Nanobody variants against a tautomerase

The nanobody covered a mostly helical surface of its target, a tautomerase, where a hydrophobic patch lay beside a run of acidic side chains and a pair of arginines.

Target sequence: MPLLQFETTVEMTVQQKRSFADAVRTSYSRRMQTGTGHVAVVIRPRGAGELSIGRQTDDDRLLFLDAEIRSGRTFEQKRSFALEVMDLTADEFDVPEPNMKVVFTEHEGRQMMGYDRVGSDWNPDEETDT

Starting nanobody: QWQLVESGGGLVQAGGSLRLSCTASGRTFDFRAMGWYRQTAGNEREWVAFIKYLGTANYADSVKGRFTISRDNAKNTVYLQMNSLKPEDTAVYYCARRKKPGDFDPKDLYWGQGTPVTVSS

All structures and binding effects here were computed, and none was measured. Numbering is sequential along each chain, with no antibody scheme, and residues belong to the nanobody unless marked as the target's.

In the starting design, F29 of CDR1 lay against target T26 and R30, and F31 against target A23, S27, E84 and L88. In CDR2, Y53 and L54 covered target S19, F20 and A23. Salt bridges joined R32, K52 and R98 to target D87, D94 and D91, respectively. Each variant was made from and compared with the reference, the best design so far, beginning with this one.

1. K52→P, Y53→R and R98→Y were predicted to impair binding severely. The original residues had supplied salt bridges to target D94 and D91 and cover for target A23. The variant could not be placed reliably, so a cost from losing those charge pairs is only an inference.

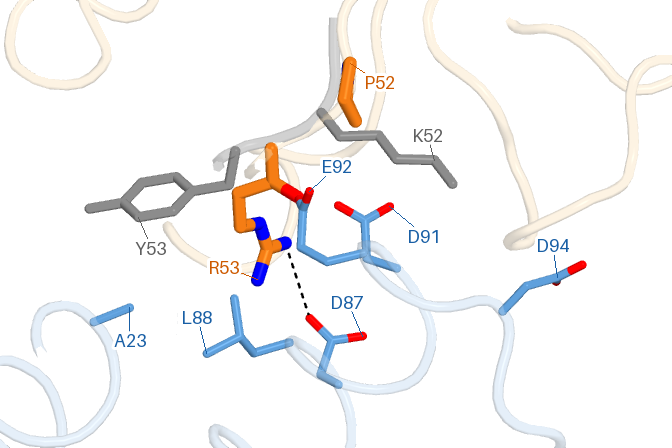
Y53→R and K52→P near target A23, E92 and D94, with old side chains gray, new ones orange and target residues blue. Dashes in these pictures mark polar contacts in a single prediction; the discussion ignores those that don't recur across predictions.

2. F31→H, Y53→R and L54→R also greatly impaired predicted binding. No dependable pose emerged, but the replaced residues had covered target F20, A23 and L88, a nonpolar surface that probably suited the polar replacements poorly.

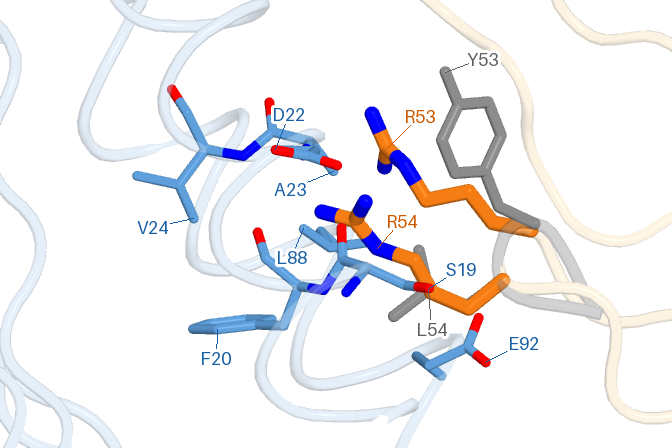
L54→R and Y53→R, laid onto the earlier design's pose, near target F20, A23 and L88.

3. F29→S, F31→V and R32→L were predicted to improve binding, and this variant became the reference. S29 left target T26 and R30, while V31 kept target E84 and L88. L32 replaced the salt bridge with packing against target D87 and D91. Y53 gained target L88 and P101 gained target D87, although K52 lost its salt bridge. Smaller CDR1 side chains may have let the other loops settle differently.

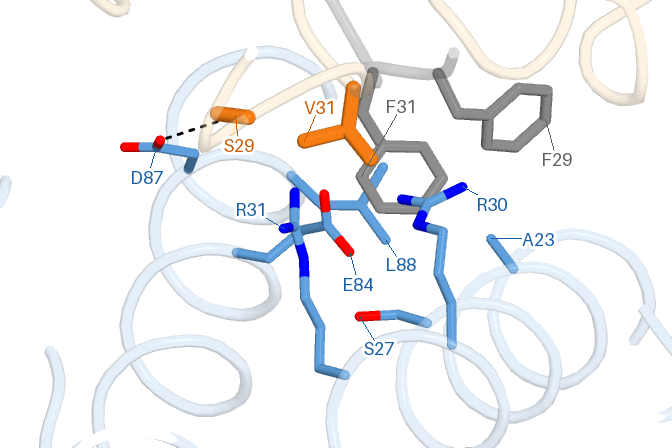
F31→V and F29→S near target R30, E84 and L88.

4. With L32→Y and A33→Y, predicted binding was severely impaired. L32 had rested on target D87 and D91, and the backbone of A33 had hydrogen-bonded to the latter. Two large rings may have been hard to accommodate there, though no trustworthy pose was available to show it.

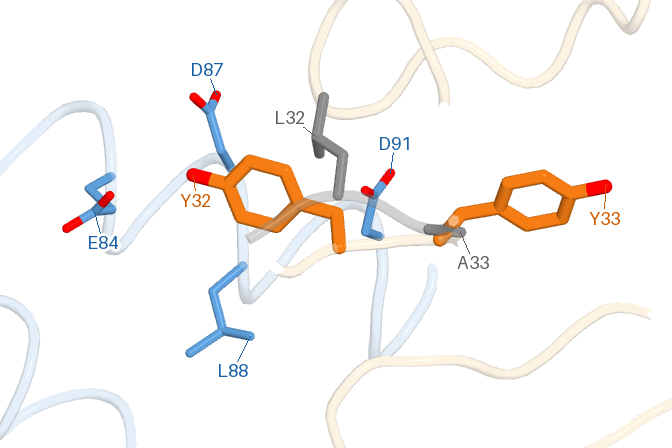
L32→Y and A33→Y near target D87 and D91.

5. A33→L, K52→H and Y53→N were predicted to impair binding greatly. The old residues had formed hydrogen bonds with target D91 and E92, and Y53 had covered target A23 and L88. The new placement was uncertain, but a small amide would plausibly be a poor substitute for that ring.

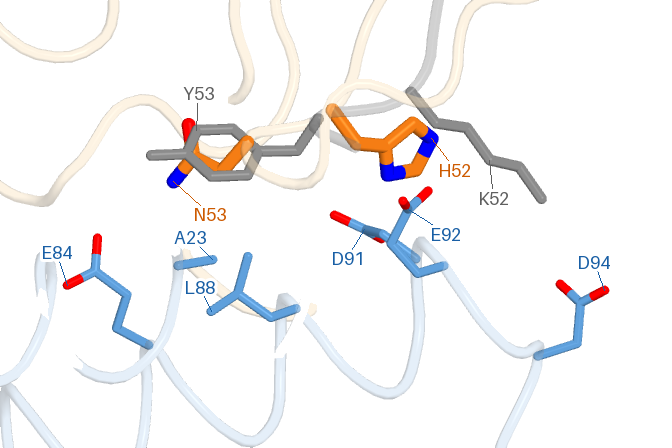
K52→H and Y53→N near target A23, L88 and E92.

6. L32→R with L54→F sharply impaired modelled binding. R32 regained its salt bridge to target D87, and F54 kept the leucine's contacts while adding target F93. However, P101 lost its packing on target D87 and D91, suggesting that the local gains came at the expense of CDR3.

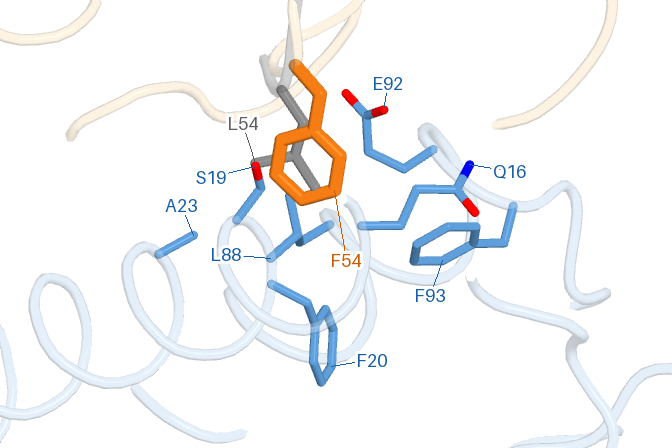
L54→F near target F20, L88 and F93.

7. S29→L, D30→T and P101→L were predicted to impair binding. Position 29 still only grazed the target, and T30 lost a faint contact with target E84. L101 kept target A90 and D91 but exchanged target D87 for E97, perhaps fitting the helix less well than compact proline.

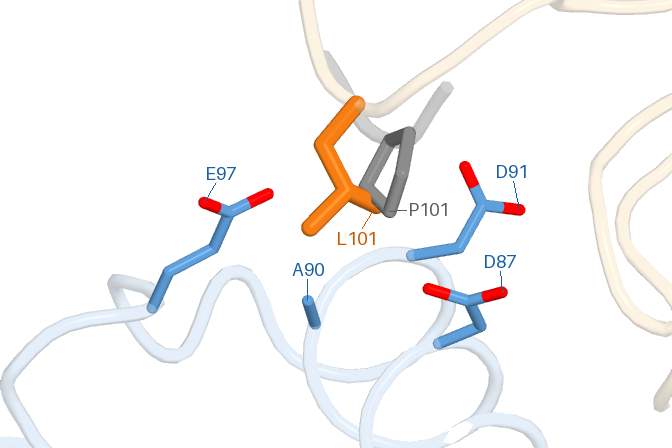
P101→L near target D87, A90, D91 and E97.

8. L32→Y, A33→Y and Y53→K strongly impaired predicted binding. The nanobody shifted: Y32 reached target L88, but V31 lost target E84 and L88, and K53 gave up the tyrosine's packing. New polar links from K52 to target D94 and from T56 to target E92 apparently did not compensate.

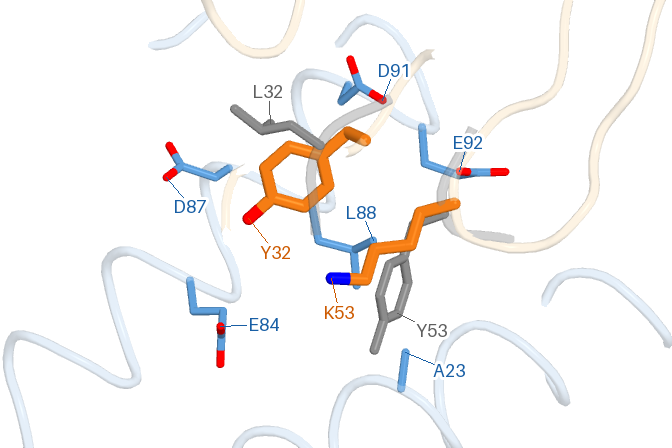
L32→Y and Y53→K near target A23, D87, L88 and E92.

9. V31→R and Y53→T were predicted to impair binding severely. Both original side chains had touched target L88. No reliable complex was obtained, but a charged residue and a short polar one probably covered that leucine poorly.

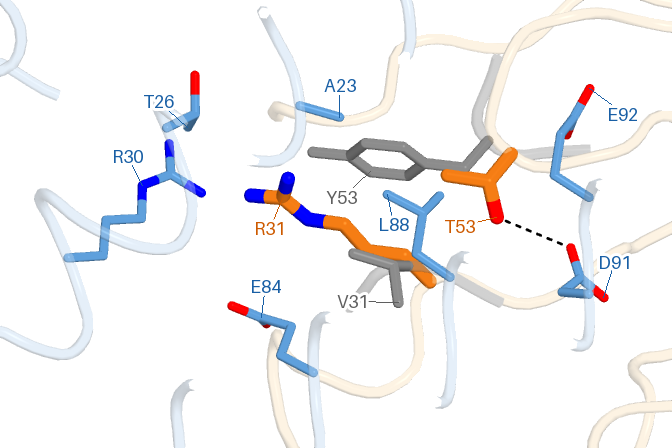
V31→R and Y53→T near target A23, E84 and L88.

10. R27→D and D30→W left predicted binding essentially unchanged, and the reference stood. Position 27 only brushed target R31 with either charge. W30 gained packing on target R30, and K52 a hydrogen bond to the backbone of target D91, without evident benefit.

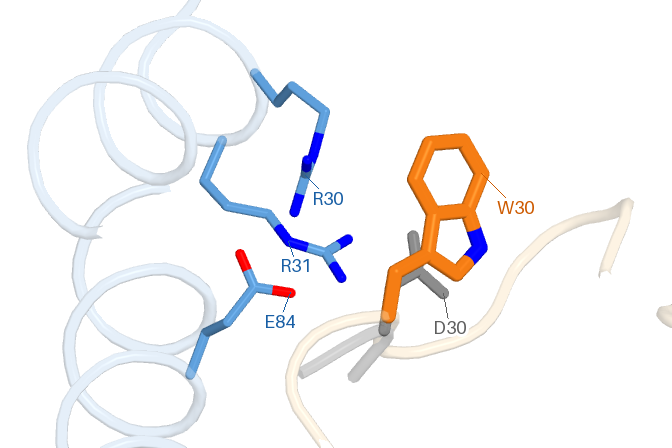
D30→W near target R30, R31 and E84.

11. T28→Q, Y53→K and P101→R impaired modelled binding. Position 28 remained marginal, while R101 formed salt bridges with target D87 and E97 but stopped packing on target D91. K53 kept target L88 and E92 but lost target A23. The lost packing may have outweighed the new charge pairs.

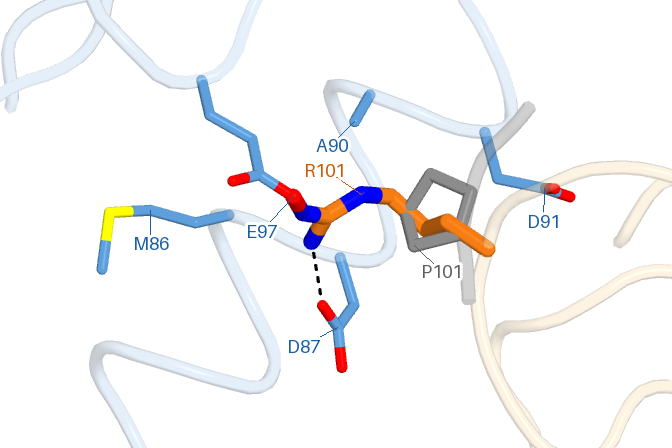
P101→R near target D87, A90 and E97.

12. T28→G and D30→E were predicted to improve binding, and both entered the reference. Previously these positions had hardly met the target. Now the G28 backbone hydrogen-bonded to target R31, while E30 made a salt bridge to target R30 and a backbone hydrogen bond to target E84. S29 also settled against target D87. Glycine's flexibility and glutamate's reach may each have helped the loop approach.

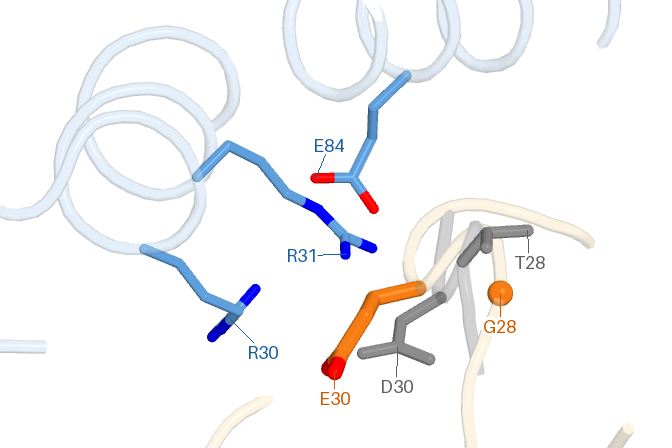
D30→E and T28→G near target R30, R31 and E84.

13. After S29→F and L32→G, predicted binding was greatly impaired. F29 packed against target D87 and D91 but lacked the serine's hydrogen bond, and G32 retained almost none of the leucine's contact. G28 and E30 also lost their links to the target arginines, suggesting a disturbance across CDR1.

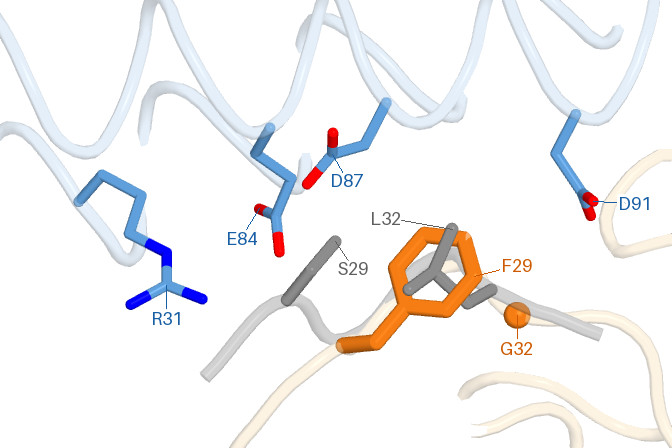
S29→F and L32→G near target R31, D87 and D91.

14. E30→D, L32→V and N58→E were predicted to impair binding. D30 lost the salt bridge to target R30 and lay near the like charge of target E84. The shorter V32 reached target D91 but no longer D87. Either loss could have mattered, whereas position 58 made no lasting contact before or after.

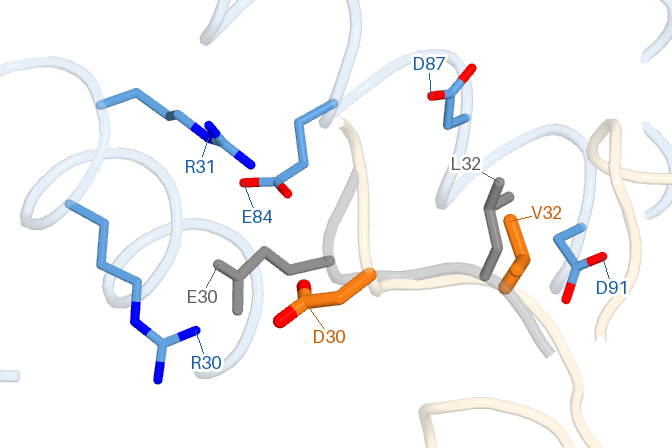
E30→D and L32→V near target R30, E84, D87 and D91.

15. E30→D, L32→G and F104→N likewise impaired predicted binding. Here D30 paired with target R30 and R31, though it was close to target E84, and position 104 stayed off the interface. The likeliest cost was the loss of leucine packing on target D87 and D91.

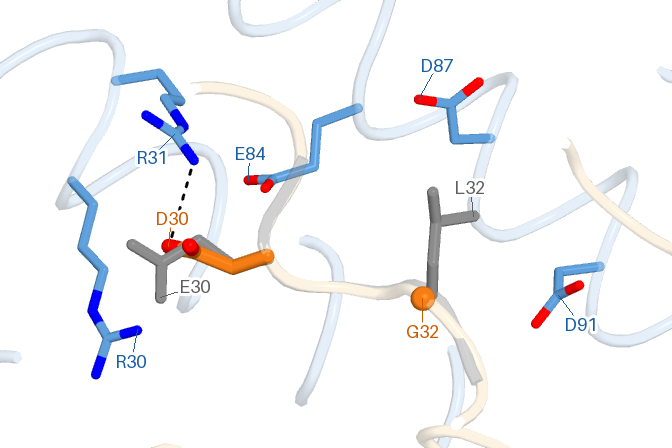
E30→D and L32→G near target R30, R31, D87 and D91.

16. G28→Y, L32→Y and R98→L were predicted to impair binding severely. Y28 lost the backbone hydrogen bond to target R31, and L98 could not replace the salt bridge to target D91. Y32 hydrogen-bonded to target D87, but S29 lost its hold on that residue, so one new bond apparently came at the price of several.

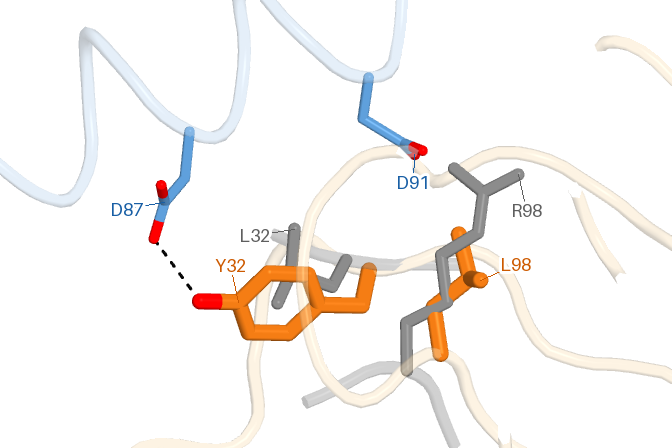
L32→Y and R98→L near target D87 and D91.

17. E30→D, N58→T and F104→N improved predicted binding, giving a new reference. D30 kept the salt bridge to target R30, but lost the glutamate's packing and backbone hydrogen bond and sat near acidic target E84. Positions 58 and 104 had no steady contacts before or after, so the contacts did not explain the gain. Variant 15 shared two of these mutations, which suggests that keeping L32, adding T58, or both made the difference between them.

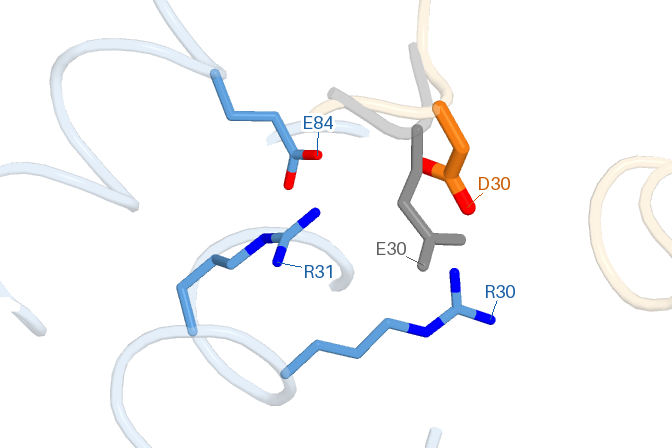
E30→D near target R30, R31 and E84.

Variant 17 was the best overall and was predicted to bind far better than the starting design. It carried T28→G, F29→S, F31→V, R32→L, N58→T and F104→N, with position 30 back at aspartate.

Final nanobody: QWQLVESGGGLVQAGGSLRLSCTASGRGSDVLAMGWYRQTAGNEREWVAFIKYLGTATYADSVKGRFTISRDNAKNTVYLQMNSLKPEDTAVYYCARRKKPGDNDPKDLYWGQGTPVTVSS

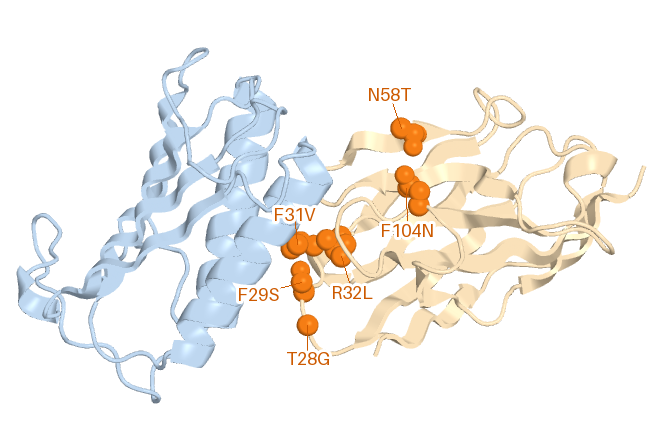
The final complex, with the target pale blue, the nanobody pale orange and side chains that differ from the start as orange spheres.

Against this target, the predictions favored a compact CDR1: glycine at 28 with its backbone bonded to target R31, a small hydrogen-bonding residue at 29 beside target D87, and an acid at 30 facing target R30. They favored medium-sized aliphatic residues, V31 and L32, along the acidic helix, with aromatic Y53 and aliphatic L54 over target F20, A23 and L88. Target D91 was the polar hub, engaged by R98, by P101 and by the backbones of A33 and G102, while K52 bonded to the target backbone at D91 and E92.

The predictions disfavored combinations that put polar or charged residues in place of Y53, enlarged A33, or replaced L32, R98 or P101, even when new salt bridges appeared. Because every variant carried several mutations, these preferences are inferred from combinations rather than established for single positions.